Mutating a minibinder against a stress-response A/B barrel protein

The target was a stress-response A/B barrel domain-containing protein from Alicyclobacillaceae, possibly a single domain of it. Its binding site lay mostly on helices, where hydrophobic side chains sat among charged ones, and extended onto neighboring strands. The binder was a helical minibinder of 90 residues. All structures were computer models, and all effects on binding were predicted from them rather than measured.

Target sequence: MVHKILLFNLNDPSNESLIRDKTVELLTSVPGAKNVTFRRVIEQGEVHYRFLITVDFDSMQAHDEYMVHEKHVLFSKEYFRPNISELLIQFFE

Starting binder: GSLTKKEKAAIEKAVNAFAKGKPQYDFVADLIAMLGNFTKEQKEAAKHALFEAFKKTNYGKKDSEDKYIYMFAESLIDAVKDGDPDTLMS

Predicted starting complex, target first:
């Protein structure tokens, strides 16, 4: 099992609901993308990233197929990339 | 055009390796090494070469809309501009 973690900020925080809804709608529709979550930070102390997306895959190959899938490409280019600042992506097993 | 035949062939070879199962991280790292020092004009031409190469693979044949292939080629060029394979997003 591969756990993909995305920590990020939004250029305009008022877009949170749009980005959350598109994350769930579009990424859940991709075969092999499992346990899609979107979470907001708990404001406690000094926080750097205010939002979290997680997605699970059976393998890194499943992740690579997800990356080229039209629903992910649509999400990335039309909704995610234009609206984010500061991004950290890591993969865990 | 602004790319040589050798450069276009190298792009096609890299795309074909990815389509045959080369890990995406390694594929994008190869593109960064190959294209990182390209001019703005050369990077634009490379985007088109990536698009054309992907259309010839199973990824392009499975996709009924060229715009998604082109959008992925744009994302690959974004990763090249950043010098970071992790620029490709969720």

At the outset, binder helix 5 supplied much of the interface. Its Y68, M71 and F72 lay against target V68, E70, V73, L74 and K77, while its E74 and D78 formed salt bridges with target K77. Binder F18 and Y59 also met target V68, binder Q24 met target D64 and M67, and the binder's last residues reached toward the strands. Each design was compared with its parent, the best design up to that point.

1. With F72A, the predicted affinity of the binder for the target fell. In the parent, this helix 5 phenylalanine rested on target V68 and V73, whereas the mutant could not be placed reliably on the target. Alanine probably left too little hydrophobic surface to cover the valines. The starting design remained the parent.

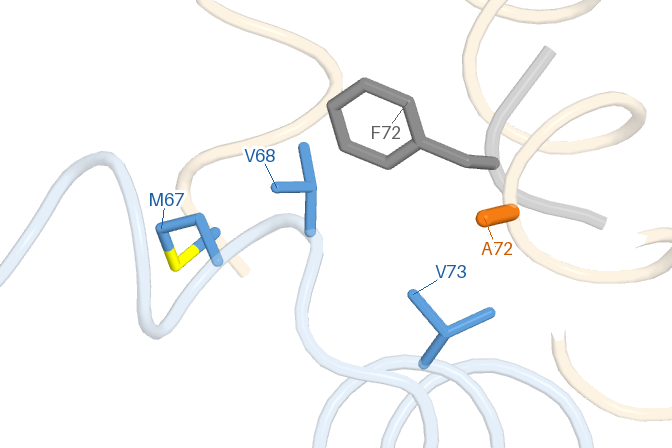
Binder mutation F72A beside target M67, V68 and V73, with the old side chain in gray, the new one in orange and target residues in blue. Only one of the repeated predictions is pictured each time, with dashes for its possible hydrogen bonds; some don't hold up in repeat predictions, and the text doesn't count them.

2. As for D63R, the binder was predicted to end up binding worse. Binder D63, in a loop, only grazed target E70. An arginine might seem a natural partner for that glutamate, but the mutant had no dependable binding geometry, so the contacts offered no explanation. The aspartate was retained.

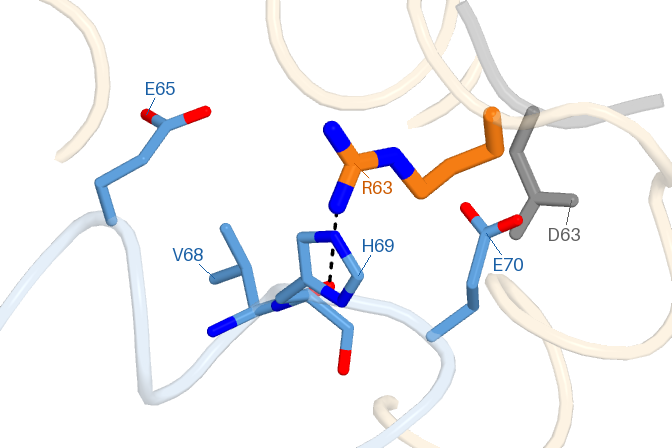
Binder mutation D63R near target E65, V68, H69 and E70.

3. With S75I/L88A, the modelled hold of the binder on the target tightened. On helix 5, serine had scarcely reached target K77, but isoleucine lay against both K77 and R81, plausibly using the hydrocarbon stems of these basic residues. On helix 6, alanine gave up most of leucine's contact with target M67. Binder S90 also gained a hydrogen bond to target R81. The credit could not be divided between the mutations, and both passed into the new parent.

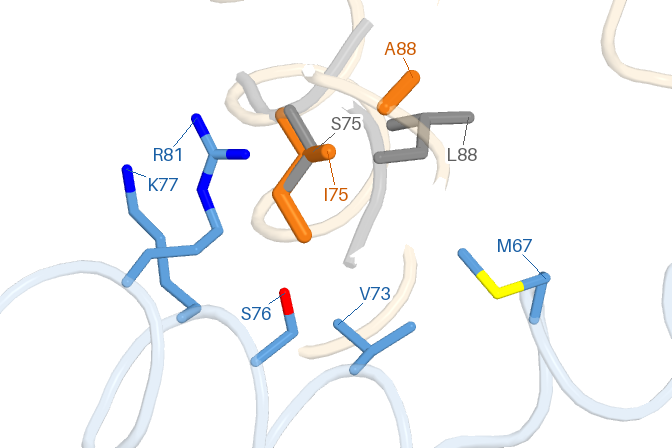
Binder mutations S75I/L88A with target M67, V73, S76, K77 and R81.

4. S90I, at the binder's C terminus, was predicted to favor binding. Serine had touched target F80 and hydrogen bonded to target R81. Isoleucine nestled against target F80, R81 and L87, and the backbone hydrogen bond moved from target H72 to S76. The added nonpolar contact apparently outweighed losses elsewhere: binder D78 lost its salt bridges to target K77 and R81, and binder M89 left target F91. I90 was carried forward.

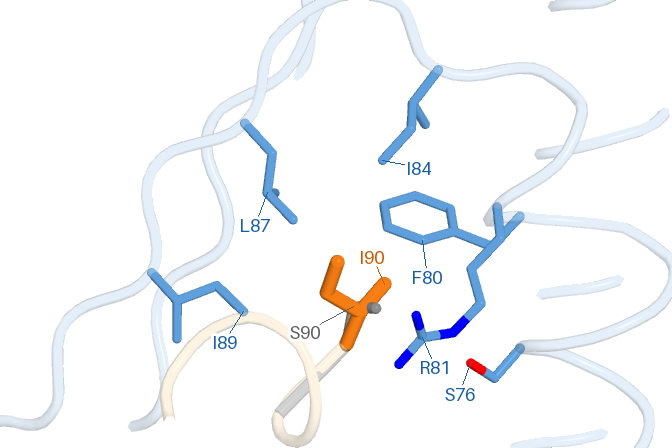
Binder mutation S90I among target S76, F80, R81, I84, L87 and I89.

5. With Y68A/A88L, the predicted affinity fell sharply. Binder Y68 on helix 5 had leaned on target E70 and L74, while binder A88 had only brushed target M67 and R81. No trustworthy complex emerged for the mutant. Loss of the tyrosine ring was a likely cause, although the leucine might have contributed. Neither mutation was kept.

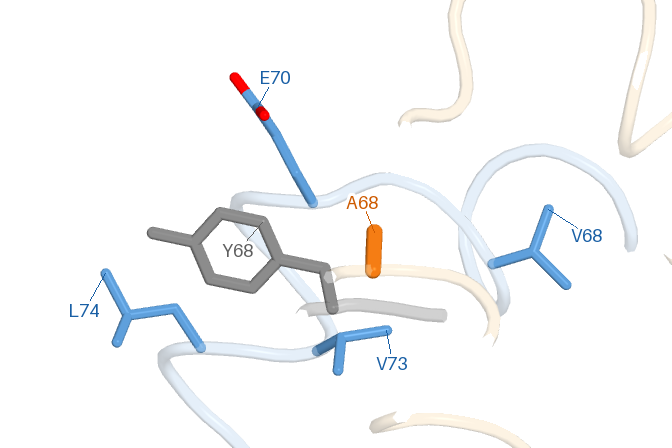
Binder mutation Y68A beside target V68, E70, V73 and L74.

6. As for F18S/K22H, the binder was expected to bind far worse. Binder F18 on helix 1 had covered target V68, and binder K22, in a loop, had made slight contact with target D64. The mutant's position on the target was uncertain. Removing a large hydrophobic residue might have disturbed the interface or the binder's fold, but its effect was not separated from that of K22H. The parent stood.

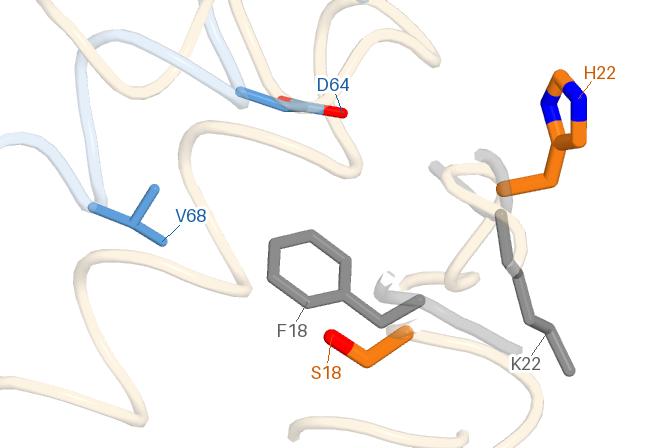
Binder mutations F18S/K22H, laid onto the parent's pose, near target D64 and V68.

7. With E65F/M89L, the computed hold on the target loosened. In the binder loop, phenylalanine settled against target E70, which the glutamate had hardly touched. On helix 6, leucine kept the backbone hydrogen bond to target K4 and added contact with target F91, while binder Y68 reached target V73. These gains did not explain the decline, and the design was set aside.

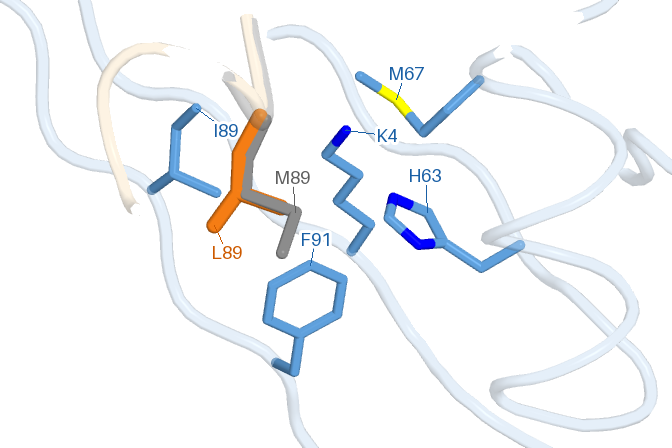
Binder mutation M89L with target K4, H63, M67, I89 and F91.

8. P23S had a neutral influence on predicted binding. Proline and serine alike only skimmed target D64 from a binder loop, suggesting that this side chain contributed little to the interface. The parent kept its proline.

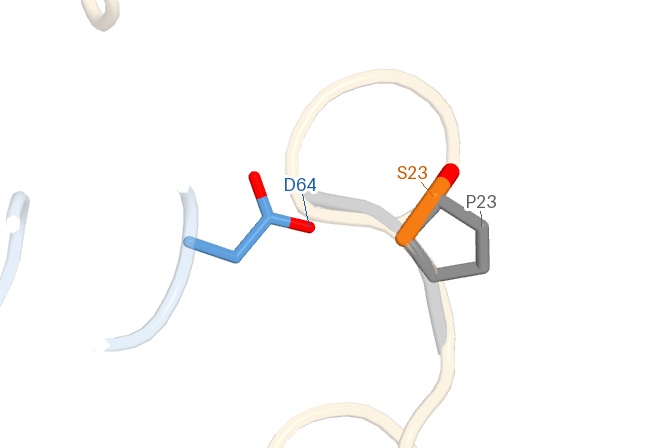
Binder mutation P23S next to target D64.

9. With D63T, the predicted affinity rose greatly. In this parent the loop aspartate had no stable target contact, whereas threonine sat against target E70. Neighboring binder S64 gained backbone and side-chain hydrogen bonds to the same glutamate. Binder Y59 also met target E65, although binder F18 drew away from target V68. Since arginine had fared poorly here, removing the negative charge seemed insufficient in itself; a small, neutral residue probably let the loop approach the target. This design became the parent.

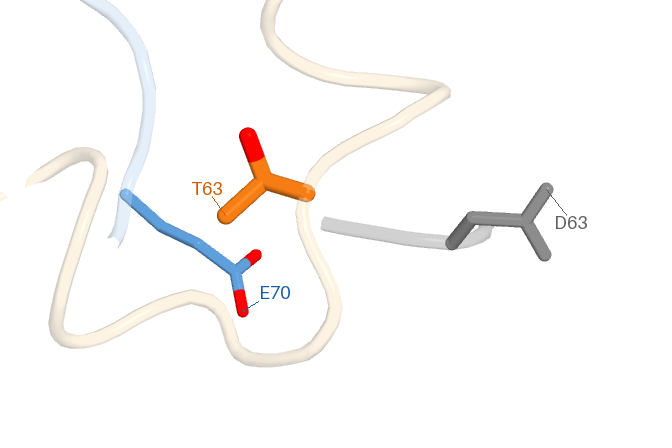
Binder mutation D63T beside target E70, with the old binder laid onto the new pose.

10. As for I75Y/I90N, the binder ended up with far worse predicted binding. Binder I75 had rested on target R81, and tyrosine spread to target M67, S76 and K77 as well. Asparagine kept isoleucine's neighbors, target F80, R81 and L87, but a backbone hydrogen bond shifted from target R81 to H72. Elsewhere, binder D78 paired with target R81 and binder M89 met target F91, while binder E74 lost its packing against target K77. Burying polar groups may have been costly at either mutated position. Both isoleucines stayed.

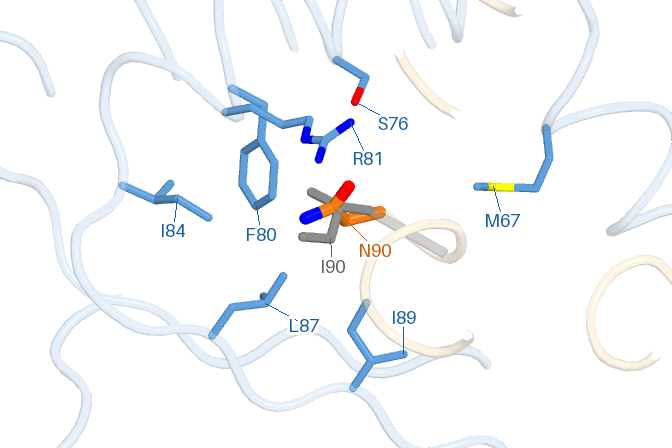
Binder mutation I90N among target M67, S76, F80, R81, I84, L87 and I89.

11. With I75K, the modelled hold loosened greatly. Lysine lost isoleucine's contact with target R81 and made only glancing contact with target M67, H72 and S76. Binder F18 returned to target V68, but binder T63 and E74 lost their packing, and binder I90 lost its backbone hydrogen bond to target R81. A positive charge was probably unwelcome so near target K77 and R81. The mutation was dropped.

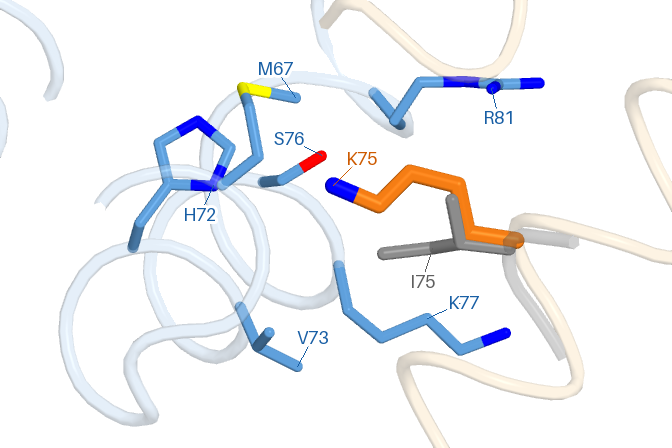
Binder mutation I75K with target M67, H72, V73, S76, K77 and R81.

12. Y68R/M71Q, within binder helix 5, was predicted to leave binding about the same. Arginine preserved tyrosine's contacts with target E70 and L74 and added a salt bridge to target E78, as did binder K67. Glutamine stayed on target K77, lost methionine's contact with target V73, and hydrogen bonded to target E78 instead of packing against it. Polar gains may have balanced hydrophobic losses. The parent was unchanged.

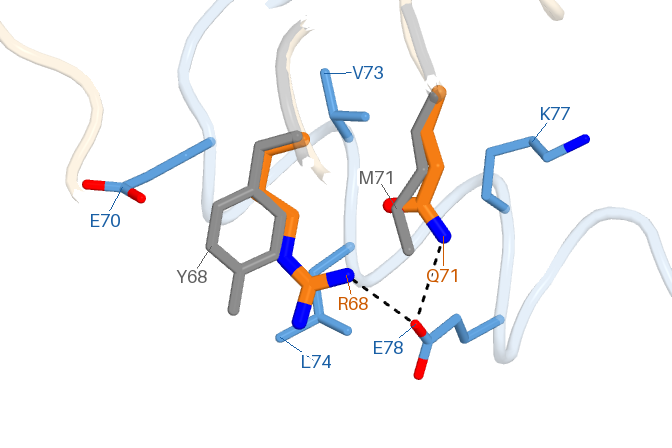
Binder mutations Y68R/M71Q facing target E70, V73, L74, K77 and E78.

13. With F18M/M71R, the computed affinity fell steeply. Binder position 18 remained marginal, with methionine just reaching target D64 and V68. Arginine at 71 kept contact with target K77 and E78 and formed a salt bridge with the latter, but lost target V73. Binder Y59 and T63 also parted from target E65 and E70, respectively. The lost packing may have outweighed the new charge pair, though neither mutation could be blamed alone. Both were discarded.

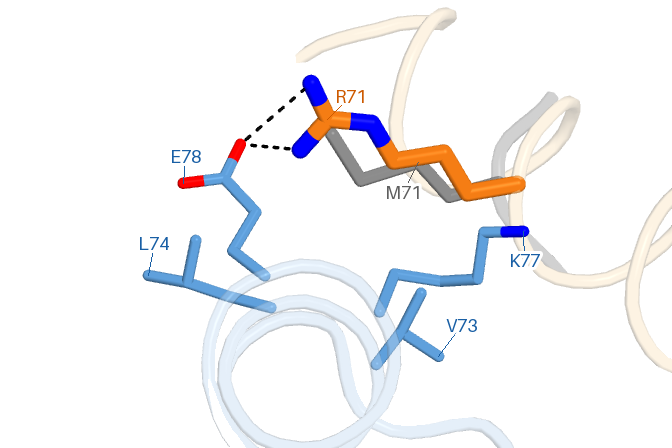
Binder mutation M71R facing target V73, L74, K77 and E78.

14. As for Y68Q, the binder was predicted to bind far worse. Glutamine still lay against target E70 but no longer against target L74. Binder F18 regained target V68, and a backbone hydrogen bond of binder I90 moved from target R81 to H72. Both tyrosine and the arginine of design 12 had reached target L74, suggesting that this position needed enough length to cover the leucine. The tyrosine was retained.

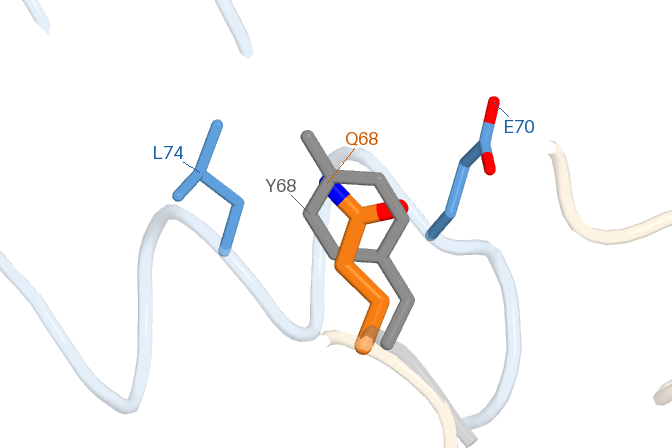
Binder mutation Y68Q beside target E70 and L74.

15. With Q24L/I75F, the predicted hold on the target tightened. On helix 2, leucine reproduced glutamine's contacts with target D64 and M67, including the backbone hydrogen bond to D64. At binder position 75, where isoleucine had engaged only target R81, phenylalanine also covered target V73, S76 and K77. Binder D78 gained a salt bridge to target R81, while binder M71 and E74 lost some packing and binder I90 lost its backbone bond to that arginine. The broad nonpolar ring was a plausible source of the gain, but it was not tested alone. Both mutations entered the parent.

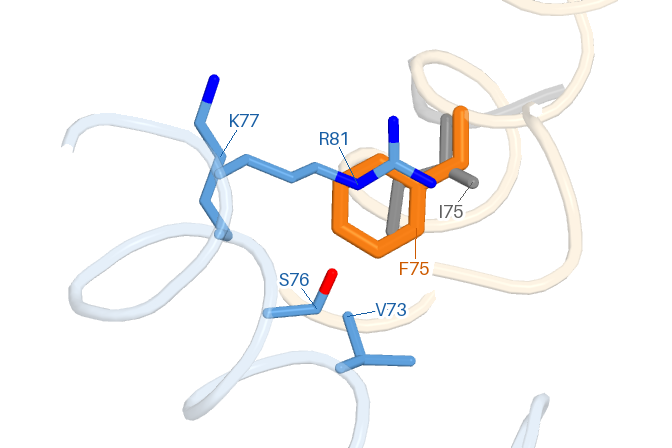
Binder mutation I75F against target V73, S76, K77 and R81.

16. F75Y/I90N was computed to disfavor binding. Tyrosine lost phenylalanine's contact with target V73 and picked up target M67 and H72. Asparagine hydrogen bonded to target R81 but lost isoleucine's contact with target F80. Binder M71 gained target L74, and binder D78 a salt bridge to target K77, yet these apparently did not compensate for making both mutated positions more polar. The parent was kept.

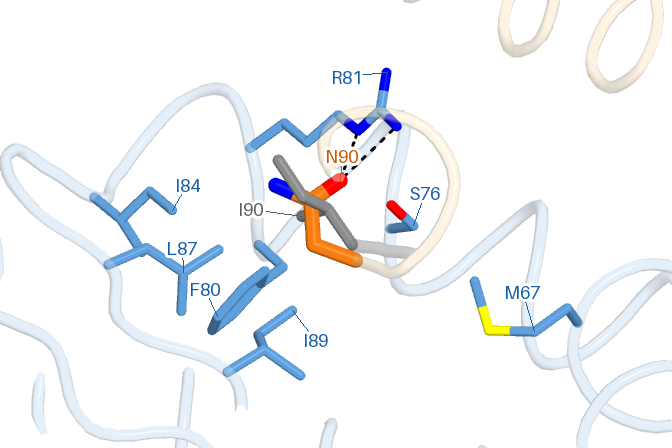
Binder mutation I90N near target M67, S76, F80, R81, I84, L87 and I89.

17. With P23D/I90V, the predicted affinity stayed about where it was. Aspartate, like proline, hardly met target D64. Valine kept isoleucine's contacts with target F80, R81 and L87 and its backbone hydrogen bond to target S76, so a smaller branched hydrophobic residue seemed sufficient. Neither mutation was carried forward.

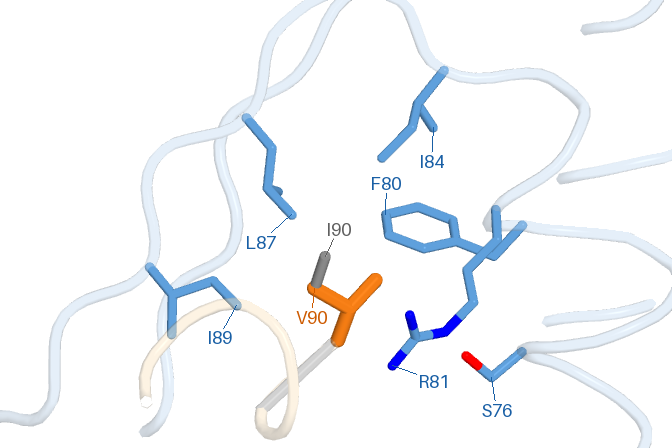
Binder mutation I90V among target S76, F80, R81, I84, L87 and I89.

18. As for F75Y/T87S, the binder ended up with worse modelled binding. Tyrosine lay against target M67 and R81, giving up target V73, S76 and K77. On helix 6, serine lost threonine's backbone hydrogen bond to target R81. Binder D78 switched its salt bridge from target R81 to K77, and binder M71 gained target L74 and E78. Every design with tyrosine at 75 lacked that position's contact with target V73, hinting that the hydroxyl displaced the ring, but each carried a second mutation. The parent was retained.

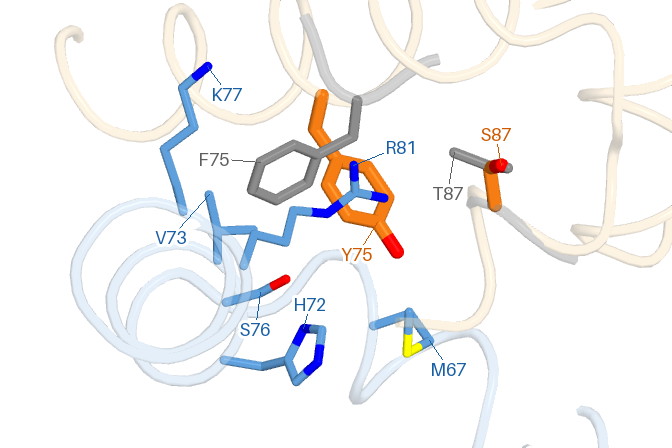
Binder mutations F75Y/T87S with target M67, H72, V73, S76, K77 and R81.

The best overall was design 15, which carried Q24L/D63T/S75F/L88A/S90I relative to the start. It was predicted to bind far better than the starting design, and its interface was modelled with confidence.

Final binder: GSLTKKEKAAIEKAVNAFAKGKPLYDFVADLIAMLGNFTKEQKEAAKHALFEAFKKTNYGKKTSEDKYIYMFAEFLIDAVKDGDPDTAMI

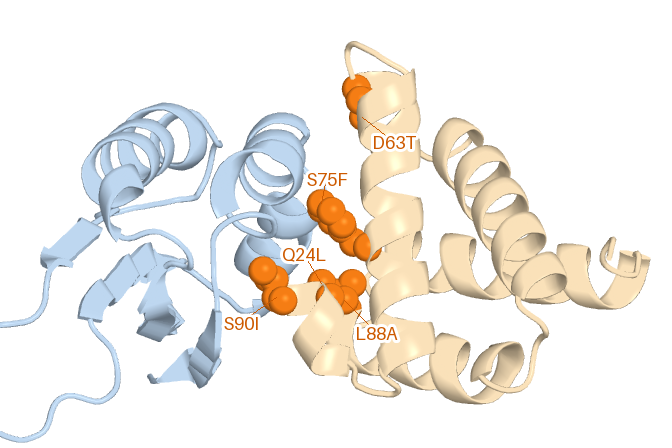
The whole final complex, with the target in pale blue, the binder in pale orange and side chains that differ from the start as orange spheres.

For this target, the predictions favored large, mostly nonpolar side chains along binder helix 5: Y68 reaching target L74, M71 and F72 covering target V73, and F75 extending to the stems of target K77 and R81, whose charges paired with binder E74 and D78. They also favored a small, neutral threonine at binder position 63, beside target E70, and isoleucine or valine at binder position 90, against target F80 and L87. Binder L24 and Y59 added packing, and binder T87 and M89 backbone hydrogen bonds, while position 23 tolerated change.

In the binder, the predictions disfavored alanine at 72, glutamine at 68, arginine at 63 and lysine at 75. Tyrosine at 75, asparagine at 90, arginine at 71 and replacements of F18 were also suspect, though seen only in paired mutations. Extra contacts or salt bridges did not by themselves ensure better predicted binding, particularly when the target's hydrophobic residues lost their cover.